A binder for this site on a HEPN domain-containing protein has a mixed surface to satisfy. Leucine and alanine form a greasy patch along a helix, charged side chains line its edges, and a loop of prolines and glycines sits at one end. The problem is to cover the nonpolar parts while leaving polar groups with either water or a partner.

The target sequence: MRITQMTAQEVRIRAEHARDSLLTAQARFEPGGPMASNNTTGLNAVNAGIAAADAICGSKLGYRSSGQDHRQAIGLLSQALPEKKTAARDLGRLLEAKTLTSYGASHITEARASELLKYATRLVDHMDSVLAS

The starting design, a 68-residue minibinder: METEEEVRRGKRFLALIIRVGPRISEKGKELAREWARSFLEKALAEGKISREEVERIRREIEEQFKKR

Structure prediction before any mutation:
């Protein structure tokens, strides 16, 4: 519903969070490992992708979604990167996963964790490209 | 016998460290060092890489961290 203004420093801090979360997700992704590692991977991938989208929007627009309106967050990312349709799609997939895990102790599969990690990785790549410009 | 998937996972993590290492937190760097040490030493003990390769990779990781 509401936007949040972002300074250049706030963009850099958000980007650092995105990279840290992606690193954690990748470190915890353990094919054939315990179910808890899948959940940790997925949660950190979701956090990484959302933070990356915030940093992109902050950099390109000067503001981000306030974090509670999924349609607004996706729309702002589309506005910030109109030429990268996959970025908004990947964010949508991550936000769907966040919503599902918010209803309780949900377990995700290894395949689902891998998908979320892929979406987050691409969003962080987009973020780094935007910020390097 | 380790799987090809485990080796692939290790390579992806190392590549990620090199790519994002200049711009992660100090806690993130500590995580990366611990993971890399464990992975590389296991691979060395199993004969999959040489000591020289371990040292080269560790140096590259630290060079990325020194950039910032």

All structures and binding effects described here are computed predictions, with no measurement behind them. Each variant is made from the best design so far, called the template, and compared with it. Changes are always to the binder.

## G28D

Q: G28, in the binder's second helix, only grazes target D20 and L23. What happens with an aspartate here?

A: The variant comes out behind in the prediction and cannot be placed reliably on the target. A likely cause is repulsion between the new carboxylate and target D20. The starting design remains the template.

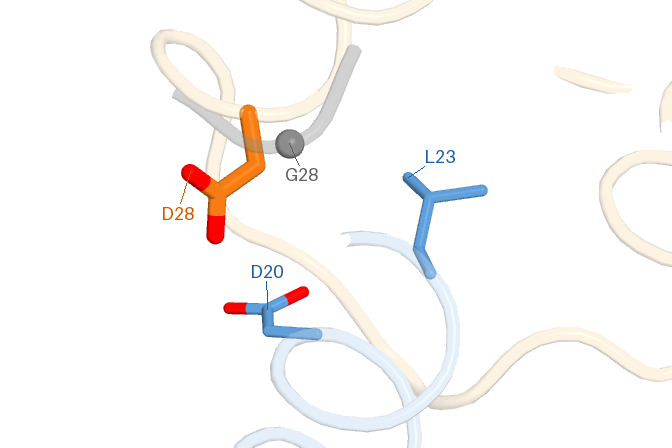
G28D overlaid on the template's pose, with the old residue in gray, the new one in orange and target D20 and L23 in blue. Only one of the repeated predictions is pictured each time, with dashes for its possible hydrogen bonds; the text follows the consensus of the predictions, so the two can differ.

## E2F

Q: E2, in the loop that begins the binder, has no lasting contact with the target. How does phenylalanine fare?

A: Predicted binding is much stronger, and E2F joins the template. The ring lies against target P31 and G32, probably because proline and glycine offer an exposed surface that suits an aromatic face. Binder E6 also reaches target P31, while binder R9 trades a hydrogen bond to the target's A27 backbone for salt bridges with target E30 and E110.

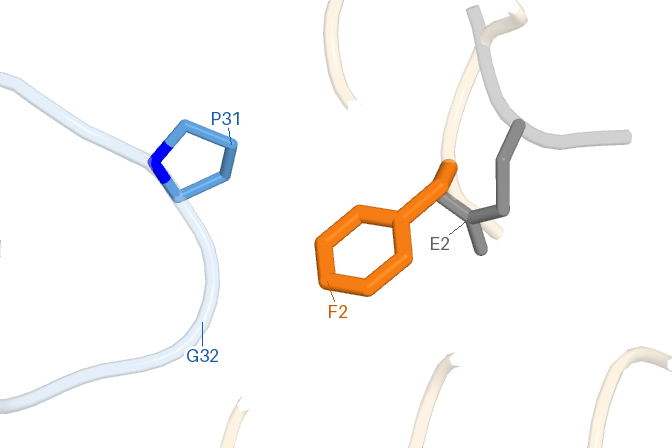
E2F beside target P31 and G32.

## F13R

Q: F13, in the binder's first helix, rests against target L23, Q26, A27 and E30. What does arginine do there?

A: It underperforms badly in silico, leaving the binding arrangement uncertain. The change presumably swaps a useful nonpolar cover for a charge that is costly to bury. F13 stays.

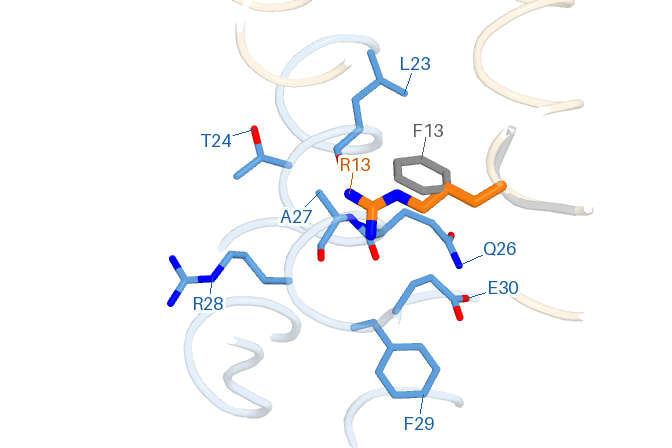
F13R overlaid on the template's pose, near target L23, Q26, A27 and E30.

## F39N

Q: Binder F39, in the second helix, brushes target P31 and G32. Does a change to asparagine matter?

A: The modelled interface deteriorates sharply, so F39 is kept. The asparagine has no steady target partner. Binder L31 gains contact with target L23, but binder F2, E6 and R9 lose target G32, P31 and E110, respectively. The old ring's light contacts hardly explain so large an effect; it may help hold the binder's own helices in place.

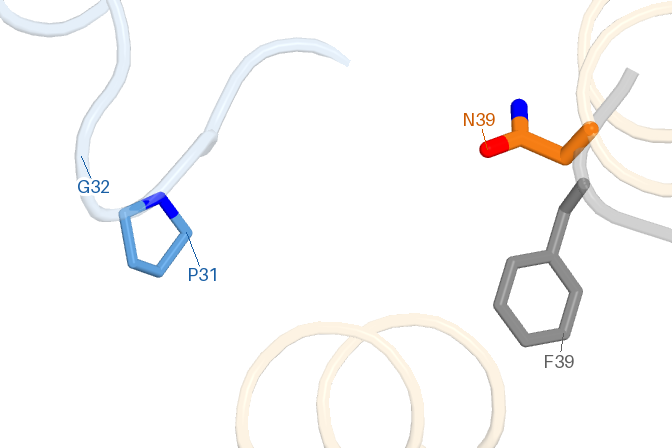
F39N with target P31 and G32.

## L16R

Q: L16, in the binder's first helix, leans on target L23 and Q26. How does arginine compare?

A: The variant comes out far ahead in the prediction and becomes the template. R16 contacts target L22, hydrogen-bonds to target Q26 and forms a salt bridge with target D125. Arginine seems to suit this border, where its long stem can cover nonpolar surface while its tip reaches polar partners. Other contacts shift too: binder E34 meets target P34, for example, and binder R9 loses target E110.

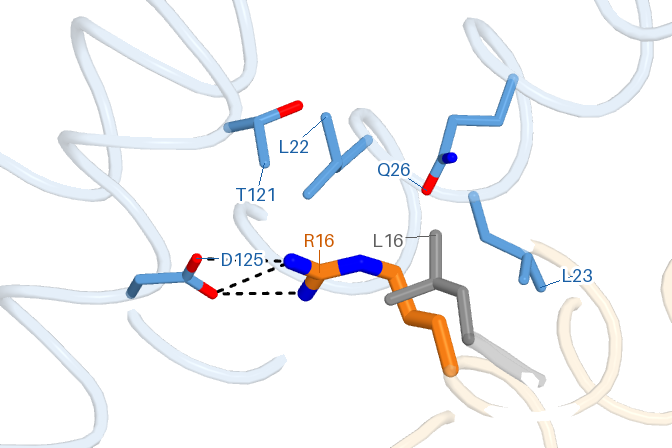
L16R among target L22, L23, Q26, T121 and D125.

## L31W

Q: Binder L31 sits in the second helix, against target T24 and A27. What follows from a change to tryptophan?

A: Predicted binding is much weaker, and no dependable placement emerges. The double ring is probably too bulky for the space between the binder and target helices. The template keeps leucine.

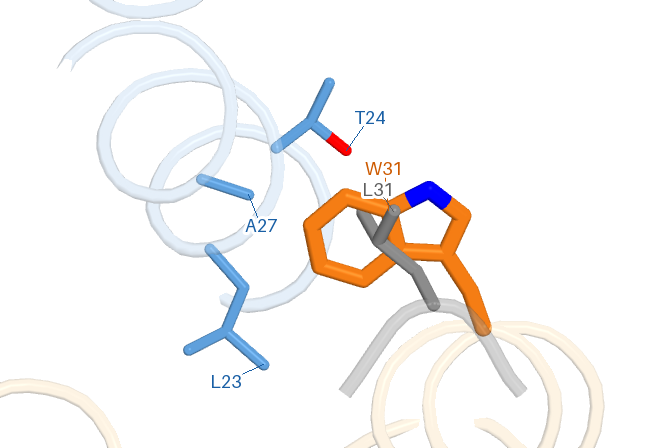
L31W facing target L23, T24 and A27.

## F13P, R16N and G28N

Q: Binder F13 covers the patch around target L23 and A27, binder R16 engages target L22, Q26 and D125, and binder G28 skims target D20 and L23. What if the first becomes proline and the other two asparagine?

A: The combination falls far behind in the prediction and is dropped. Its position on the target is unresolved. Proline may distort the first helix, and asparagine cannot reproduce the salt bridge of R16, but the effects cannot be separated.

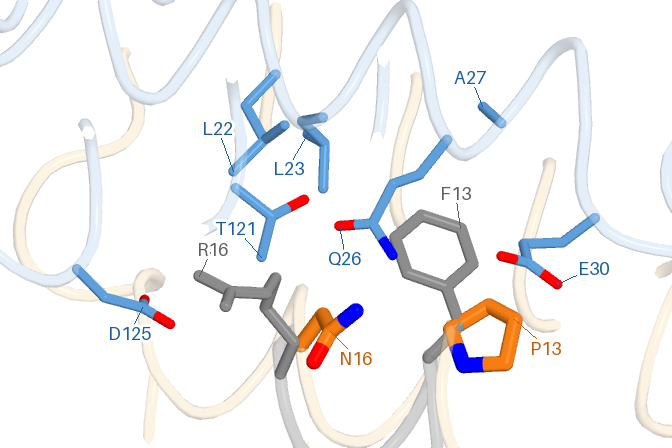
R16N and F13P overlaid on the template's pose, near target L22, L23, Q26, A27 and D125.

## R16E

Q: Binder R16 touches target L22 and bonds with target Q26 and D125. What does reversing its charge do?

A: The variant underperforms in silico by a wide margin. The glutamate merely grazes target Q26, and contacts with the target loop at P31, G32 and P34 are lost too. Replacing attraction to target D125 with repulsion is the likely reason. R16 is retained.

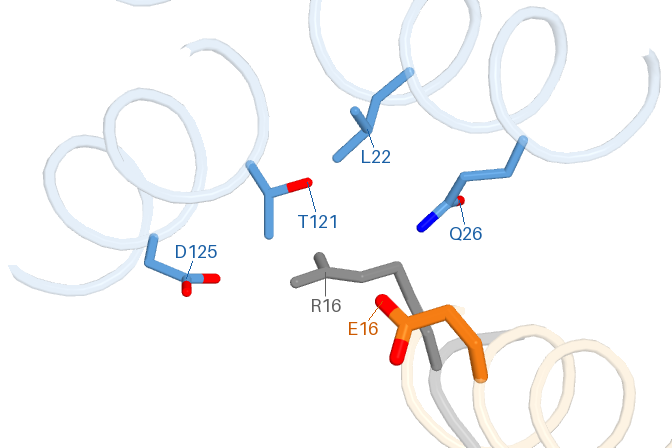
R16E with target L22, Q26, T121 and D125.

## L31Y

Q: How does tyrosine fare in place of binder L31, which meets target T24 and A27?

A: The modelled interface deteriorates greatly, and the template stands. Tyrosine still touches both residues, but binder R16 loses its hydrogen bond to target Q26 and binder R9 leaves target P31. Accommodating the ring may nudge the rest of the binder out of position.

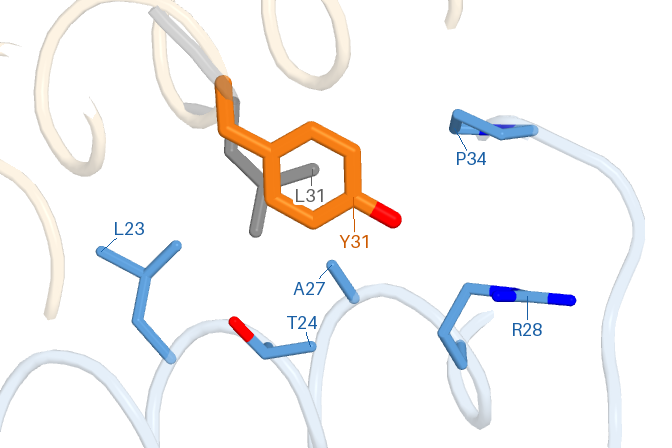
L31Y near target L23, T24, A27, R28 and P34.

## A32T

Q: A32, in the binder's second helix, sits against target L23. What is the effect of threonine?

A: Binding is predicted to be far weaker, with no trustworthy arrangement of the two proteins. Threonine's branched, partly polar side chain may crowd the leucine, and it favors helices less than alanine does. A32 stays.

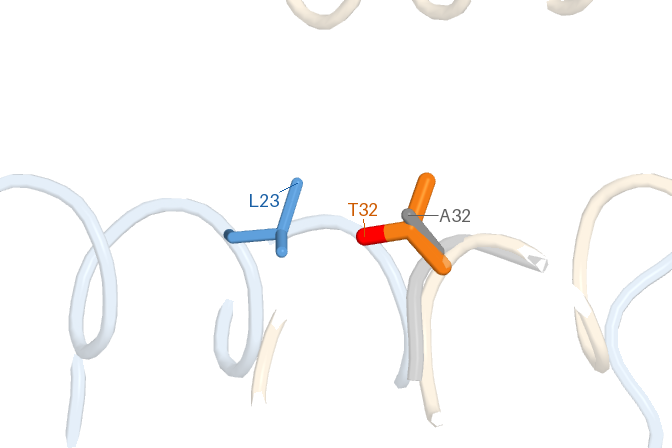
A32T overlaid on the template's pose, beside target L23.

## R23H, G28A and E55R

Q: Binder loop residue R23 forms a salt bridge with target D128 and a backbone hydrogen bond to target R19, lying against that arginine despite their like charges. Binder G28 skims target D20 and L23, while E55, in the binder's third helix, has no steady target contact. What do histidine, alanine and arginine, respectively, do together?

A: This variant outperforms the template in silico, and all three changes carry forward. H23 still touches target R19, though the salt bridge and hydrogen bond are gone. A28 settles against target D20, R55 finds no stable partner on the target, and binder W35 gains a hydrogen bond to the target's E30 backbone. Reduced repulsion at position 23 and a closer fit at 28 are plausible contributors, but neither is tested alone.

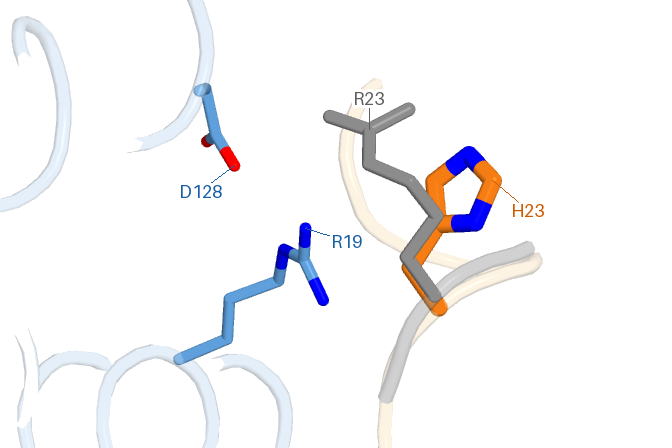
R23H with target R19 and D128.

## E6Q

Q: Binder E6, in the first helix, lies against target P31. What happens when glutamine removes its charge?

A: Predicted binding is about the same, so E6 remains. Glutamine keeps the proline contact, which suggests that shape matters more than charge here.

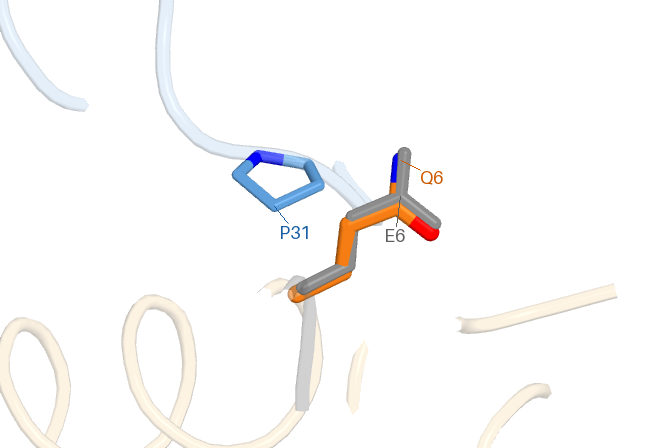
E6Q beside target P31.

## F2M

Q: Binder F2 covers target P31 and G32. How does methionine compare?

A: The two come out roughly level in the prediction, and F2 is kept. Methionine touches both residues only lightly, so the contacts do not fully explain the tie. Loose nonpolar cover may be enough.

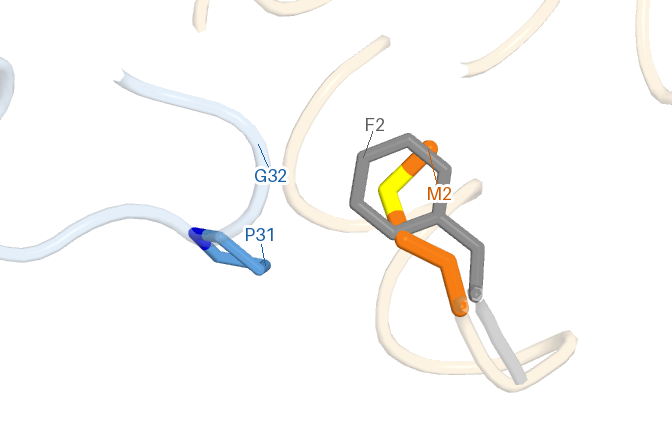
F2M near target P31 and G32.

## H23D

Q: Binder H23 rests on target R19. What does aspartate do in its place?

A: The modelled interface holds about steady, and the template keeps H23. Aspartate touches the same arginine without forming a salt bridge, which may be why the opposite charge brings no clear gain.

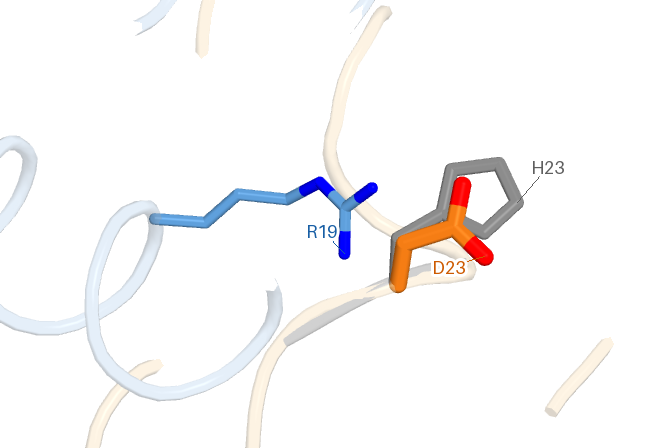
H23D next to target R19.

## E34D

Q: E34, in the binder's second helix, contacts target P34. Does shortening it to aspartate matter?

A: The variant performs much like the template in silico and is not adopted. The shorter side chain only just reaches the proline, suggesting that this contact contributes little.

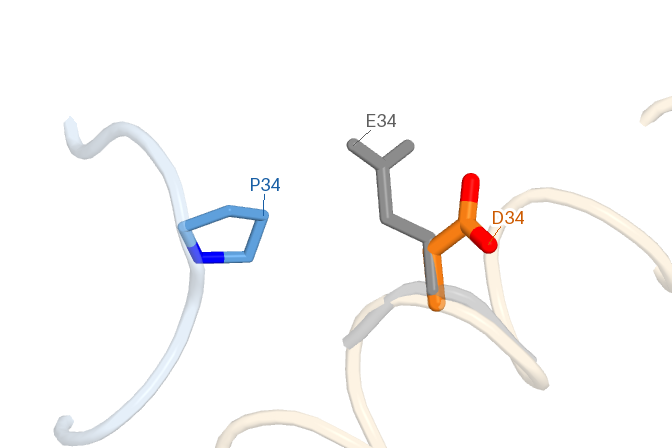
E34D beside target P34.

## L31F

Q: In the current template, binder L31 touches target L23, T24 and A27. What about phenylalanine?

A: It comes out far behind in the prediction, so leucine stays. The ring keeps only target A27, while binder F2, A32 and E34 lose target P31, L23 and P34, respectively. Given the tryptophan and tyrosine results, aromatic bulk looks like the shared problem.

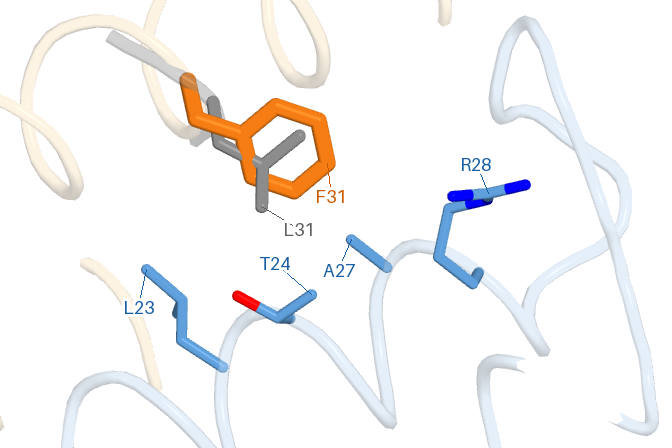
L31F facing target L23, T24, A27 and R28.

## R9N, R19L and W35H

Q: In the binder's first helix, R9 pairs with target E30 and touches target P31, while binder R19 grazes target D125. In its second helix, W35 covers target A27, E30 and G33 and hydrogen-bonds to the E30 backbone. What if they become asparagine, leucine and histidine, respectively?

A: Predicted binding is much weaker, and the variant, which cannot be positioned with confidence, is set aside. Losing the R9 salt bridge or the broad W35 ring could each matter, but no single change can be blamed.

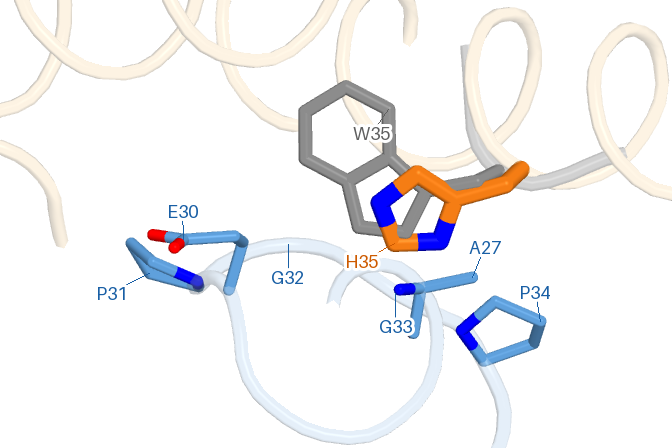
W35H overlaid on the template's pose, near target A27 and the loop from E30 to P34.

## S25R

Q: Binder loop residue S25 hydrogen-bonds to target D20 through both backbone and side chain. How does arginine fare?

A: The modelled interface deteriorates severely, and S25 is retained. Arginine keeps the backbone bond and forms a salt bridge with target D20. Binder R16, V20 and I24 gain contacts along the target helix, but binder F2 and E6 lose their hold on the target loop. The longer side chain may tilt the binder, gaining a local charge pair at the expense of the far end.

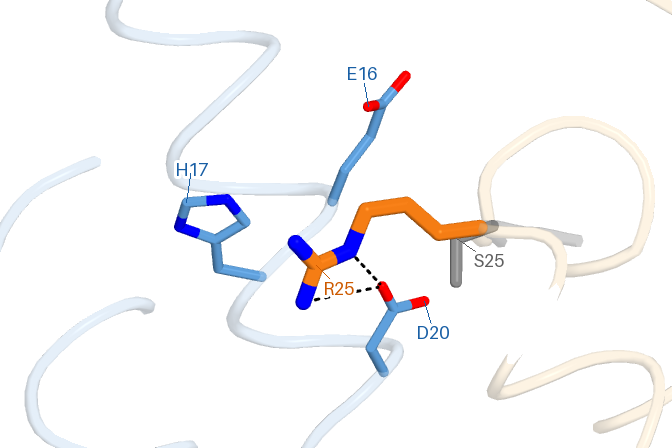
S25R with target E16, H17 and D20.

## L31V

Q: Binder L31 spans target L23, T24 and A27. What does valine do here?

A: Predicted binding is essentially unchanged, and the template stands. Valine keeps only the contact with target L23, so this position appears to tolerate a smaller side chain much better than a larger one.

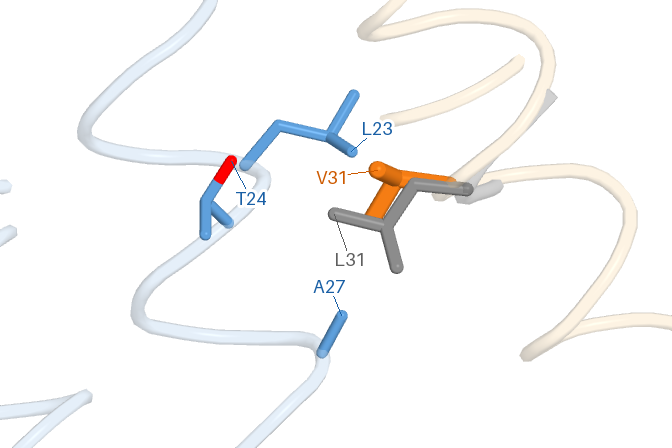
L31V facing target L23, T24 and A27.

## What this target wants

The best design in the series carries E2F, L16R, R23H, G28A and E55R. It comes out far ahead of the start in the prediction, and its interface is modelled with confidence.

Its sequence: MFTEEEVRRGKRFLARIIRVGPHISEKAKELAREWARSFLEKALAEGKISREEVRRIRREIEEQFKKR

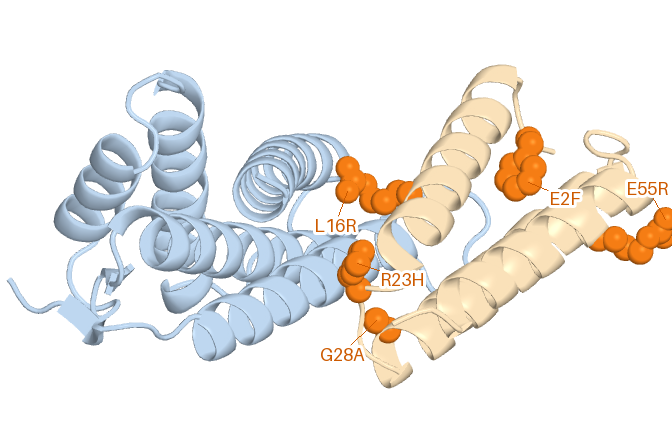
The final complex, with the target in pale blue, the binder in pale orange and side chains that differ from the start as orange spheres.

At the center of the site, the predictions favor closely fitted nonpolar cover for target L23 and A27. The binder supplies it with aromatic F13 and W35, leucine or valine at position 31 and a small alanine at 32, although W35 is never changed alone. At the target's P31 and G32 loop, they favor phenylalanine or methionine at binder position 2 and keeping binder F39.

Around the edges, the favored design pairs binder R16 with target Q26 and D125, and the short binder S25 with target D20. Binder R9 pairs with target E30, though its contribution is not isolated. Binder positions 6, 23 and 34 show some latitude.

The predictions argue against aromatic rings at binder position 31, threonine at 32, asparagine at 39, arginine at 13 or 25, and acidic side chains at 16 or 28, where they would face the target's own negative charges.